Interviewer: The target is an archaeal HEPN domain-containing protein, and the binder is a 67-residue minibinder. Here is the target sequence: MFRADDWLKQAKKDLKHAKESMKIEHFEWAVLAAQQSAEKAIKALYYELGGDPWGHSLLKFLKELPSKFEVEQELIKAAKNLDKHYITSRYPNGFASGAPEDYYIKQDAEEAIENGKKILEFCENQISTLREETEQNIEE
And here is the starting binder sequence: DPDEEAFQELLALVKEKMESAPDVDDFEPIVEEIVEQMAKIGLSRKYADRLMDIMFDLLDEILEEDQ

Backbone model:
């Protein structure tokens, strides 16, 4: 309970930081912050389920959720995109020619923020649904 | 195209390593090795992005088969 709320609060803060970084054209930072937002949001959902999430792979986390969560392909695509950015951001010179800031452009940041938002909203909604189901079962 | 040939060689290596990997925990070391080779070659962003997308698509398939 406390862990899930704390992680979700941090996820929202990271998404806000991603949007602010994009406004000042720090696209690498925006991409990383969006990935961090999604990671923390998924970890919040796992803590709500009583799990102890390990690692950084958003794709693995989403695929390992129980089937009742109905994780759609749009969300899987978002996770793949952000997982890619998590890895590429760890190589400051990039693996292609050019500096890291030349590697990330505004379109990359826009896509990352949108994908981070999708994952954050999914996790928020699922936590709310889980809590409502618990309240209904208690009232019976 | 020299970049296309390098890409195809790395793609074959990715498939070999990921098909021989026993589980998901082997994925990150494989990606790190491939990224290092892409950097050594100086592979263009176009081919680097494409190879990264393929690696995560393969991980997706591995995770689906485990269900």
């Amino acid at each position: 309970m406390f862990r899930a709320d704390d992680w979700l609060k941090q996820a929202k803060k990271d998404l806000k930081h991603a949007k602010e970084s994009m406004k000042i054209e720090h696209f690498e930072w925006a991409v990383l912050a969006a990935q961090q937002s999604a990671e923390k949001a998924i970890k919040a959902l796992y803590y709500e389920l009583g799990g102890d999430p390990w690692g950084h792979s958003l794709l693995k986390f989403l695929k390992e959720l129980p089937s009742k969560f109905e994780v759609e392909q749009e969300l899987i695509k978002a996770a793949k995109n952000l997982d890619k950015h998590y890895i590429t951001s760890r190589y400051p010179n990039g693996f292609a020619s050019g500096a890291p800031e030349d590697y990330y452009i505004k379109q990359d940041a826009e896509e990352a923020i949108e994908n981070g938002k999708k994952i954050l909203e999914f996790c928020e909604n699922q936590i709310s649904t889980l809590r409502e189901e618990t309240e209904q079962n208690i009232e019976e | 195209d020299p970049d296309e040939e390098a890409f195809q060689e790395l793609l074959a290596l990715v498939k070999e390593k990921m098909e021989s990997a026993p589980d998901v925990d082997d994925f990150e070391p494989i990606v790190e090795e491939i990224v290092e080779q892409m950097a050594k070659i100086g592979l263009s962003r176009k081919y680097a992005d494409r190879l990264m997308d393929i690696m995560f698509d393969l991980l997706d398939e591995i995770l689906e088969e485990d269900q």
Everything said here about structure or binding is computed, and none of it has been measured. The first design makes two replacements in the binder's third helix, F56→L and E64→D. What do the old residues touch, and is the variant predicted to improve on the starting sequence?

Designer: F56 lies against the target's K80, D83, K84 and I87, while E64 forms a salt bridge with the target's K63. Yes, the prediction is an improvement, so this pair enters the parent sequence. L56 keeps its contacts with K80, D83 and K84 but gives up I87, and D64 keeps the salt bridge. Binder residue M52 also picks up the target's F95. My inference is that a smaller greasy side chain is enough at 56, and that the acid at 64 matters more than its length. The two changes aren't separated, though.

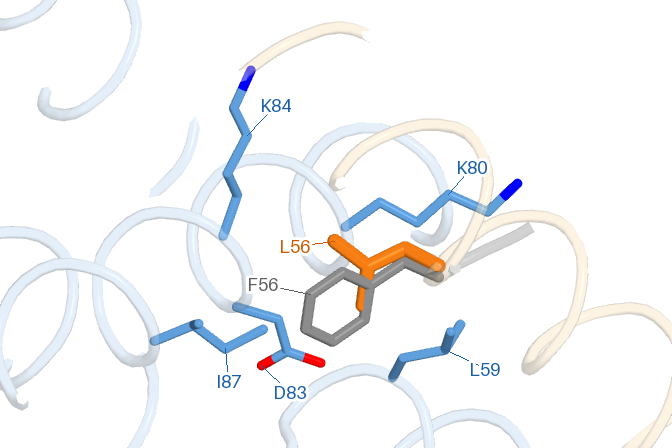
Close-up of F56→L, with the old side chain in gray, the new one in orange and the target's L59, K80, D83, K84 and I87 in blue. The close-ups each come from a single predicted structure, whose polar contacts are dashed; the text counts only contacts that most of the models share.

Interviewer: The next design combines V35→M and A39→G in helix 2 with R45→K in helix 3. Is it predicted to bind more tightly or more loosely than the parent sequence?

Designer: V35 sits on the target's Y91 and F95, and A39 on F95. R45 packs on Y103, hydrogen-bonds to that residue's backbone and pairs with D108. Neither, by prediction: it binds about as well, and the parent stays as it is. M35 keeps only Y91, G39 has little more than a glancing contact with N93, and K45 still packs on Y103 but loses its other two interactions. Elsewhere, the salt bridge from E32 to the target's R90 disappears. On contacts alone I would expect a decline, so they don't explain the tie.

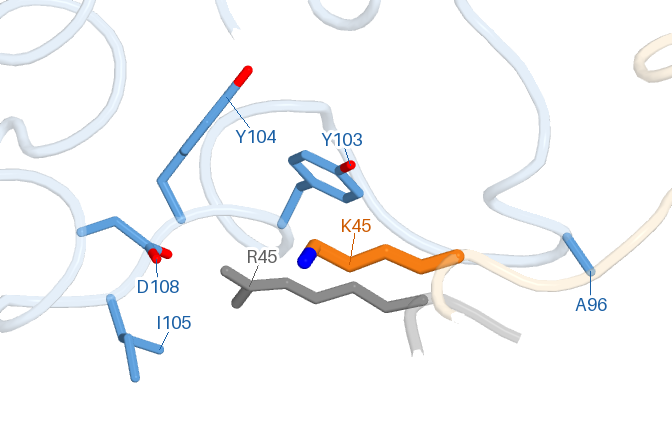
Close-up of R45→K beside the target's A96, Y103, Y104, I105 and D108.

Interviewer: Now E32→A in helix 2, with M52→L and D60→E in helix 3. Compare that variant with the parent sequence: which is the predicted tighter binder?

Designer: E32 pairs with the target's R90, and M52 packs on K84 and F95. D60 touches L59 and K80 and forms salt bridges with K63 and K80. The variant is the predicted tighter binder, and it becomes the new parent. A32 now rests on Y91, L52 keeps both of its contacts, and E60 holds both salt bridges. D49 also gains a salt bridge with the target's K84, while D25 loses one with K60. Glutamate keeps the negative charge that suits two lysines, which probably explains why 60 tolerates the swap. Which replacement drives the gain is unknown.

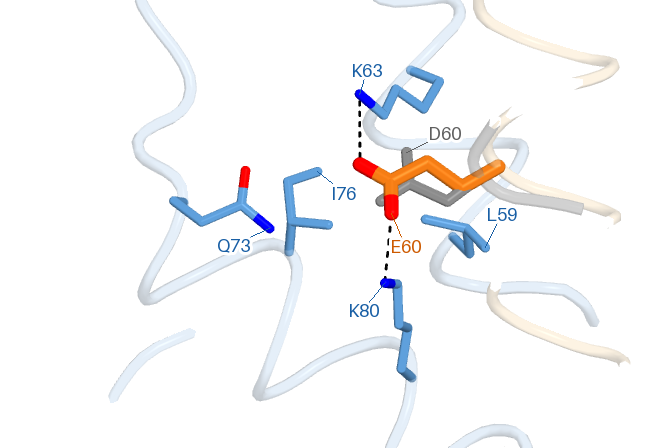
Close-up of D60→E beside the target's L59, K63, Q73, I76 and K80.

Interviewer: Staying on helix 3, the next design has E60→L and L63→D. Is predicted binding gained or reduced?

Designer: E60 is the acid paired with the target's K63 and K80, and L63 packs on L59, K60 and K63. Binding is reduced, and by a large margin in the prediction, so neither change is kept. L60 now packs on the target's L59 and I76, with both salt bridges gone, and D63 is left with only a faint contact to K63. The likely reason is a mismatch at both places: a greasy residue replaces the acid facing two lysines, and a charged one replaces leucine in a partly greasy spot. The design can't say which costs more.

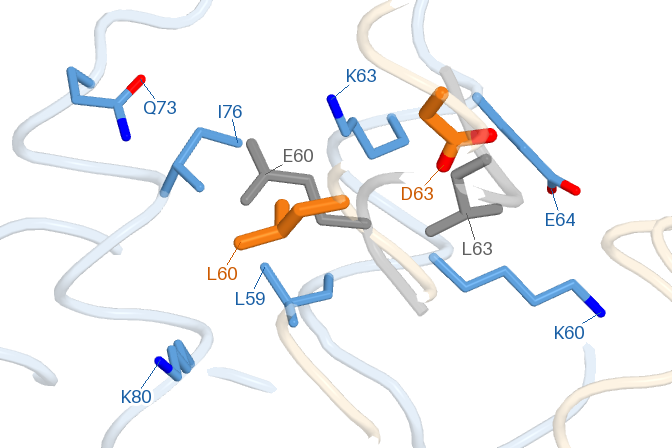
Close-up of E60→L and L63→D beside the target's L59, K60, K63, E64, Q73, I76 and K80.

Interviewer: I'm tempted to drop the next one from the panel. It places three aromatics: V31→Y and M38→Y in helix 2, and E60→W in helix 3. Would I miss a better predicted binder?

Designer: V31 packs on the target's I87, M38 on F95, and E60 again faces K63 and K80. No, you can drop it; the predicted binding falls sharply, and the parent is unchanged. The model doesn't settle on a reliable placement for this variant, so there are no new contacts to interpret. Tryptophan does remove the negative charge at 60, and three bulky rings may be hard to fit, but that is only a guess.

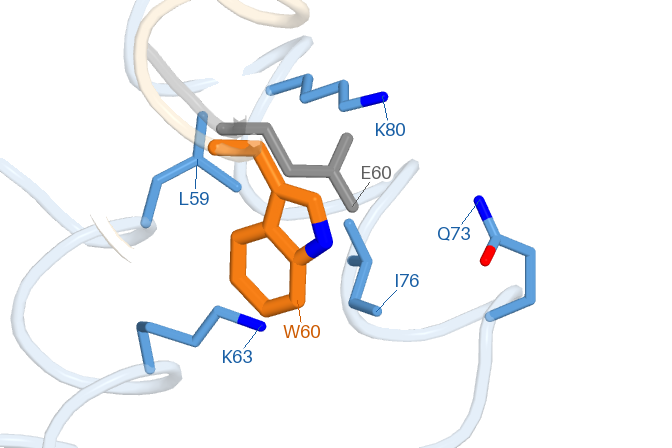
Close-up of E60→W beside the target's L59, K63, Q73, I76 and K80.

Interviewer: Next come L43→K, in the loop between helices 2 and 3, and L52→M in helix 3. Is this variant predicted to improve on the parent sequence?

Designer: L43 only grazes the target's A96, while L52 packs on K84 and F95. No, it's a large step backward in the predictions, and the parent stands. Oddly, the new residues look well placed. K43 hydrogen-bonds to the backbone of the target's N93, and M52 keeps its old contacts and adds I87. Elsewhere, M38 loses F95 and D49 loses its salt bridge with K84, though D25 regains one with K60. Those changes don't account for so big a drop.

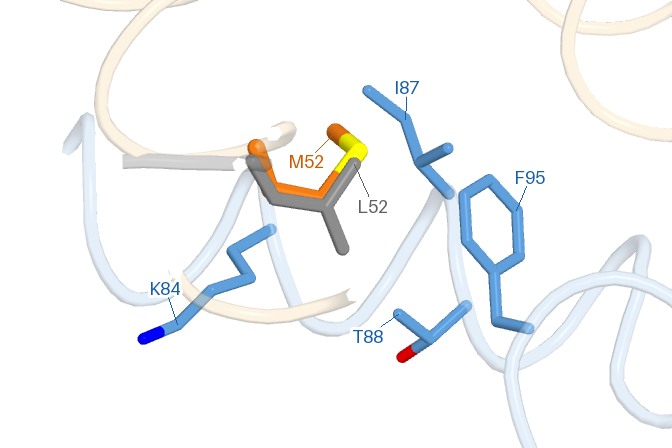
Close-up of L52→M beside the target's K84, I87, T88 and F95.

Interviewer: The following design carries V24→A, L43→M and D49→I. Is its predicted binding tighter or looser than the parent's?

Designer: V24 packs on the target's K60, L43 has its slight contact with A96, and D49 forms a salt bridge with K84. Looser, according to the prediction, so nothing carries forward. A24 still reaches K60 and M43 behaves much like the old leucine, but I49 makes only weak contact with K84 and T88. Losing an acid that pairs with a lysine is the plainest explanation, although the three changes were made together.

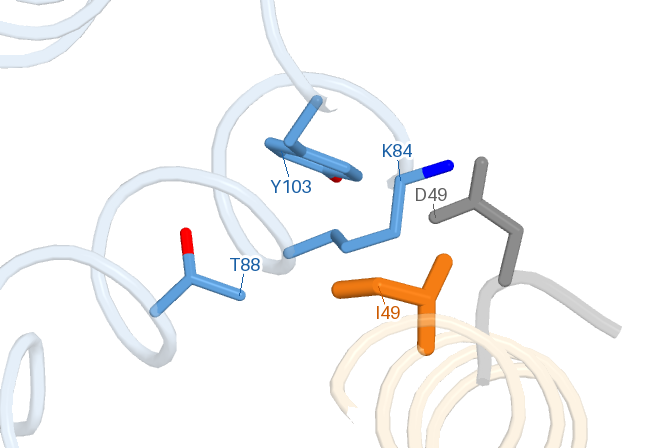
Close-up of D49→I beside the target's K84, T88 and Y103.

Interviewer: Two helix 3 replacements now, D57→N and L59→Q. Which is the predicted tighter binder, this variant or the parent sequence?

Designer: D57 forms a salt bridge with the target's K80, and the binder's L59 packs on the target's own L59. Neither; the two look equivalent in the predictions, and the parent remains. N57 swaps the salt bridge for a hydrogen bond to K80. Q59 still packs on the target's L59 and adds a hydrogen bond to S57. Both new side chains are polar and find partners, which may be why little changes overall.

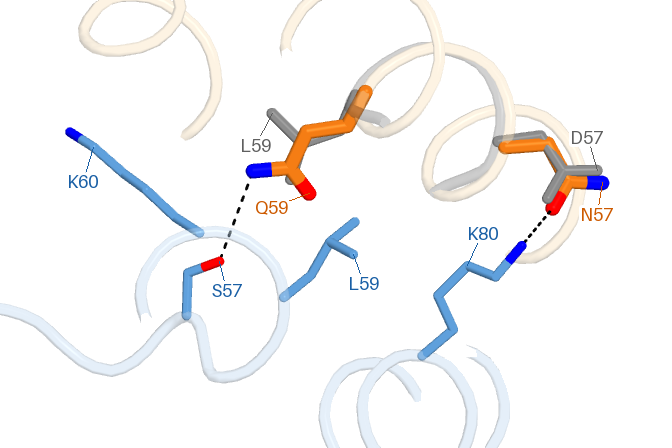
Close-up of D57→N and L59→Q beside the target's S57, L59, K60 and K80.

Interviewer: Next is V24→A in helix 2 with R45→K and A48→T in helix 3. Is predicted binding gained or reduced?

Designer: V24 packs on the target's K60. R45 packs on Y103, hydrogen-bonds to its backbone and pairs with D108, while A48 packs on F95. Gained, by prediction, and all three enter the parent sequence. A24 has no lasting contact, but K45 reproduces everything the arginine did, and T48 touches Y103 as well as F95. D25 also pairs with K60, and F27 reaches I87. Lysine keeps the positive charge that suits D108, so that swap is plausibly harmless; the source of the gain isn't isolated.

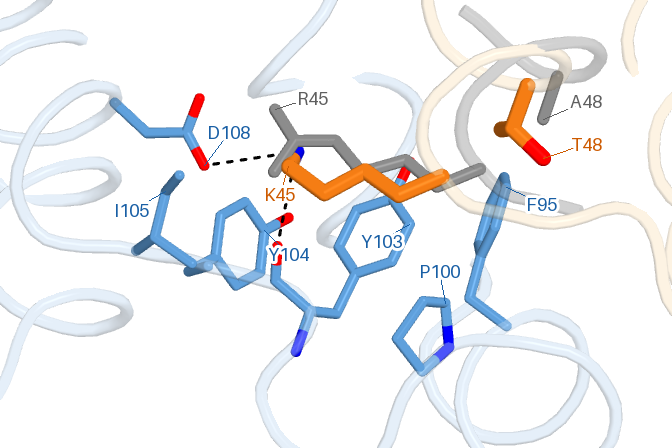
Close-up of R45→K and A48→T beside the target's F95, P100, Y103, Y104, I105 and D108.

Interviewer: Here is another I might drop: A32→L, A39→S and L59→I. Would that mean missing a better predicted binder?

Designer: A32 lightly touches the target's Y91, A39 packs on G94, and the binder's L59 packs on the target's L59. No, drop it; binding is predicted to decline, and the parent holds. Yet L32 packs more fully on Y91, S39 adds a hydrogen bond to the backbone of G94, and I59 keeps its contact. The one listed loss is F27 against I87. The contacts look slightly richer, so they don't explain the result.

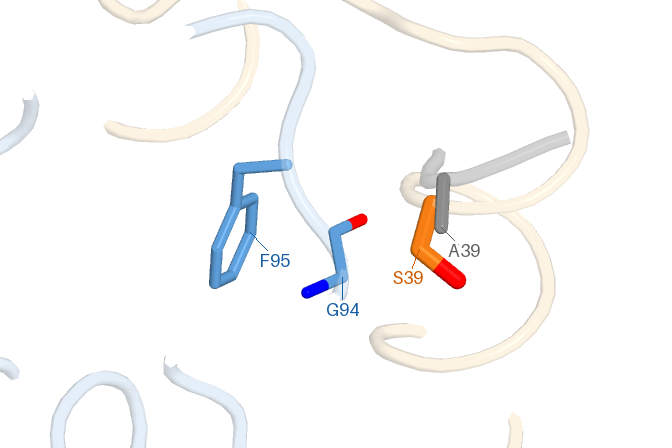
Close-up of A39→S beside the target's G94 and F95.

Interviewer: Three neighbors in helix 2 now: V35→M, E36→A and Q37→E. Is this predicted to be an improvement on the parent sequence?

Designer: V35 packs on the target's Y91, while E36 and Q37 have no lasting contact with the target. No, it comes out roughly equal in the prediction, and the parent is kept. M35 holds Y91 and adds I87; A36 and E37 stay clear of the target. Residues that don't touch the target would be expected to matter little, and the extra methionine contact brings no visible benefit here.

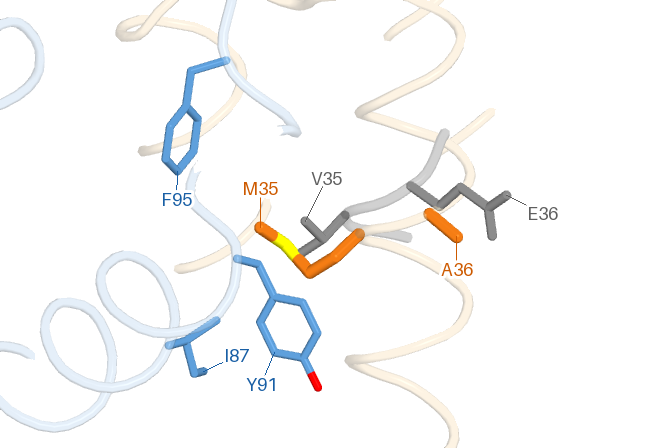
Close-up of V35→M and E36→A beside the target's I87, Y91 and F95.

Interviewer: What about A39→L in helix 2 with L52→A and L63→V in helix 3? Is that predicted to be tighter or looser than the parent?

Designer: A39 packs on the target's G94, L52 on K84 and I87, and L63 on L59, K60 and K63. Much looser, the predictions say, so the parent is untouched. L39 moves to Y91, A52 still contacts K84 and I87, and V63 loses L59. The salt bridge between D49 and K84 also goes. Shrinking two greasy side chains probably leaves less surface buried, and a larger residue at 39 may fit poorly beside G94, but the three effects can't be separated.

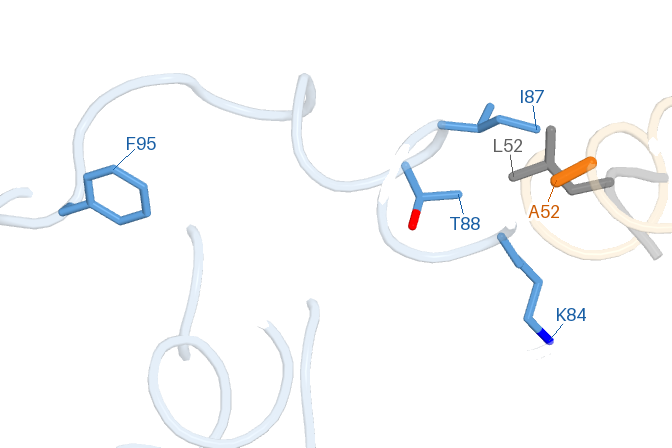
Close-up of L52→A beside the target's K84, I87, T88 and F95.

Interviewer: Now a helix 2 set: E28→D, V35→M and A39→G. Compared with the parent, which is the predicted tighter binder?

Designer: E28 sits near the target's R90 without gripping it, V35 packs on Y91, and A39 on G94. Neither; they are predicted to be equivalent, and the parent carries on. D28 forms a salt bridge with R90, and M35 spans I87, Y91 and G94. G39 keeps only light contact with N93, G94 and F95. The gains at 28 and 35 may be offset by the smaller residue at 39, though that is an inference.

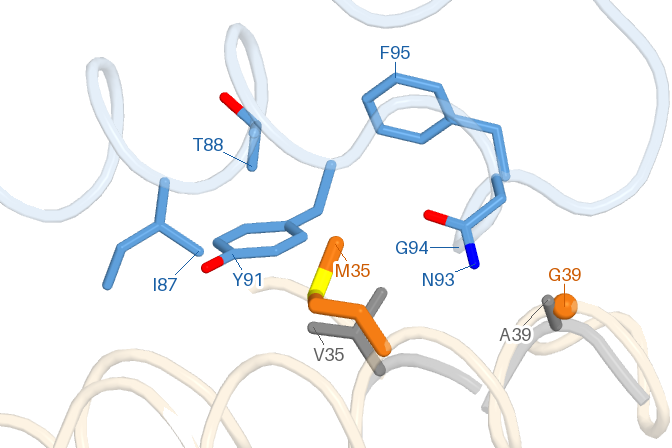
Close-up of V35→M and A39→G beside the target's I87, T88, Y91, N93, G94 and F95.

Interviewer: Back to helix 3 for L56→K, L59→A and E60→A. Is predicted binding gained or reduced?

Designer: L56 packs on the target's K80, D83 and K84, and the binder's L59 on the target's L59. E60 touches L59 and K63 and pairs with K63 and K80. Reduced, and heavily, in the prediction; the parent stays. The model offers no dependable placement, so the new contacts are unknown. Charge is the likely problem: K56 adds a positive charge close to two lysines, and A60 removes a negative one.

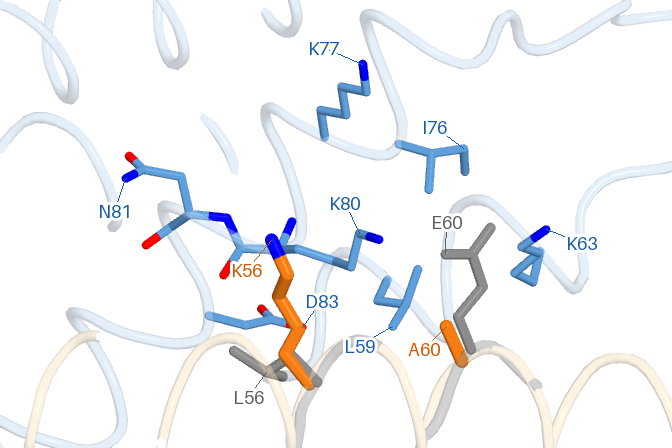
L56→K and E60→A laid onto the earlier design's pose, beside the target's L59, K63, I76, K77, K80, N81 and D83.

Interviewer: Should I drop V14→A, V35→M and M38→I, or would I lose a better predicted binder?

Designer: V14, in helix 1, has no lasting contact with the target. V35 packs on Y91, and M38 brushes F95. Keep it; its predicted binding is better, and all three replacements join the parent sequence. M35 now covers I87, Y91 and F95, while I38 lightly touches G94 and A14 remains away from the target. Methionine's larger greasy surface could be helping, but the same swap only tied in other combinations, so the credit stays open.

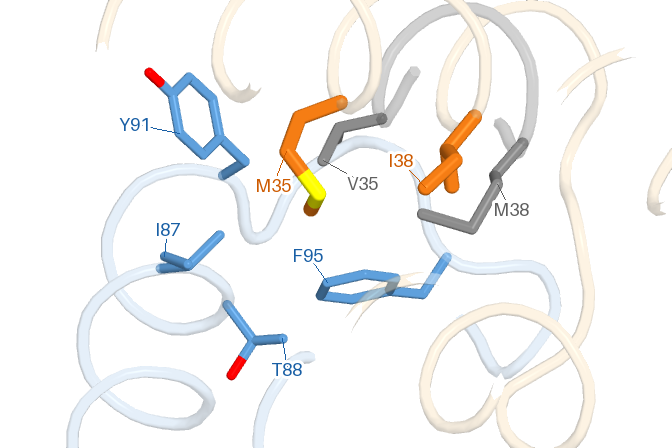
Close-up of V35→M and M38→I beside the target's I87, T88, Y91 and F95.

Interviewer: Next, Q8→E in helix 1 and I41→V in helix 2. Is the variant predicted to improve on the parent?

Designer: Neither old residue has a lasting contact with the target. No, it's roughly equal in the predictions, and the parent is unchanged. E8 and V41 don't reach the target either, which fits the lack of effect.

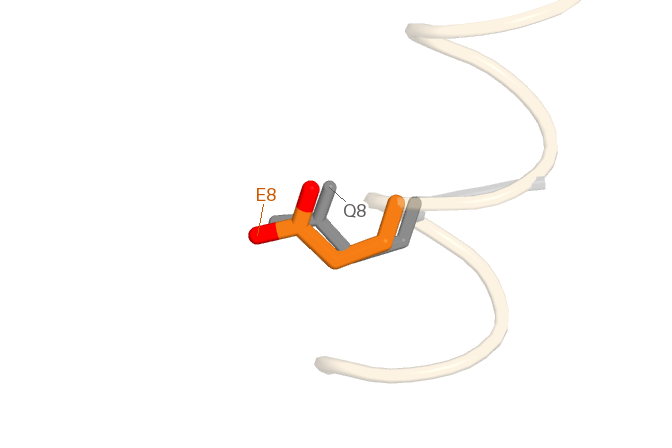
Close-up of Q8→E, with no target residue close enough to be drawn.

Interviewer: And A32→I in helix 2 with L52→Y and D53→W in helix 3: is predicted binding tighter or looser?

Designer: A32 grazes the target's Y91, L52 packs on K84 and I87, and D53 packs on K84 and forms a salt bridge with it. Far looser, by prediction, so the parent is kept. Y52 hydrogen-bonds to the backbone of K80 and K84 and packs on D83, K84 and I87, while W53 lies on K80, N81 and K84. But the whole binder shifts: V31 loses I87, K45 loses its salt bridge with D108, and D49 loses its hydrogen bond to Y103. Bulky rings may force that shift, and W53 also gives up a useful negative charge.

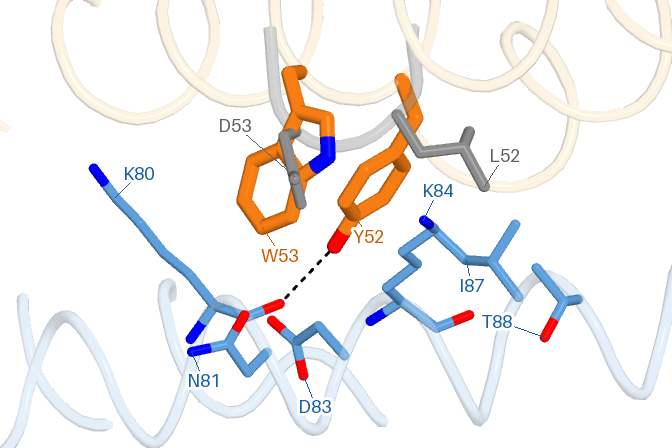
Close-up of L52→Y and D53→W beside the target's K80, N81, D83, K84, I87 and T88.

Interviewer: So which sequence finishes as the overall best?

Designer: The one that gained V14→A, V35→M and M38→I. Its predicted binding is far better than that of the starting sequence. Final sequence: DPDEEAFQELLALAKEKMESAPDADDFEPIVAEIMEQIAKIGLSKKYTDRLLDIMLDLLEEILDEDQ

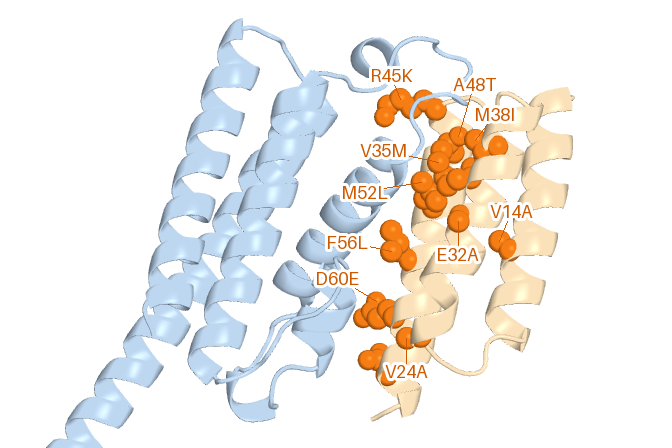
The whole final complex, with the target in pale blue, the binder in pale orange and the side chains that differ from the start as orange spheres.

Interviewer: What does this target want from a binder?

Designer: Above all, the predictions favor acids facing its basic patch. In the final model, D25 pairs with the target's K60, E28 with R90, D49 and D53 with K84, D57 with K80, E60 with K63 and K80, and D64 with K63. At 60, either acid works, while leucine, tryptophan and alanine all appear in sets that fall far behind. Asparagine at 57 is tolerated in a tied pair. Position 45 wants the opposite charge, arginine or lysine, near D108.

Interviewer: And the greasy positions?

Designer: Leucine is the safest choice at 52, 56 and 63. Phenylalanine at 56 also makes good contact, but the set with leucine ranks higher. Position 59 suits leucine, though glutamine ties in one pair. At 35, valine and methionine both serve. Small residues look best at 32 and 39: alanine is favored at both, and glycine at 39 appears only in ties.

Interviewer: What should a designer avoid?

Designer: The predictions argue against losing the acids at 49, 53 and 60, putting a positive charge at 56, putting a charge at 63 or shrinking it, and crowding helix 3 with large aromatics. Most of those warnings come from combined changes, so they are leanings rather than proofs. Positions 8, 36, 37 and 41, which don't touch the target, look free to vary.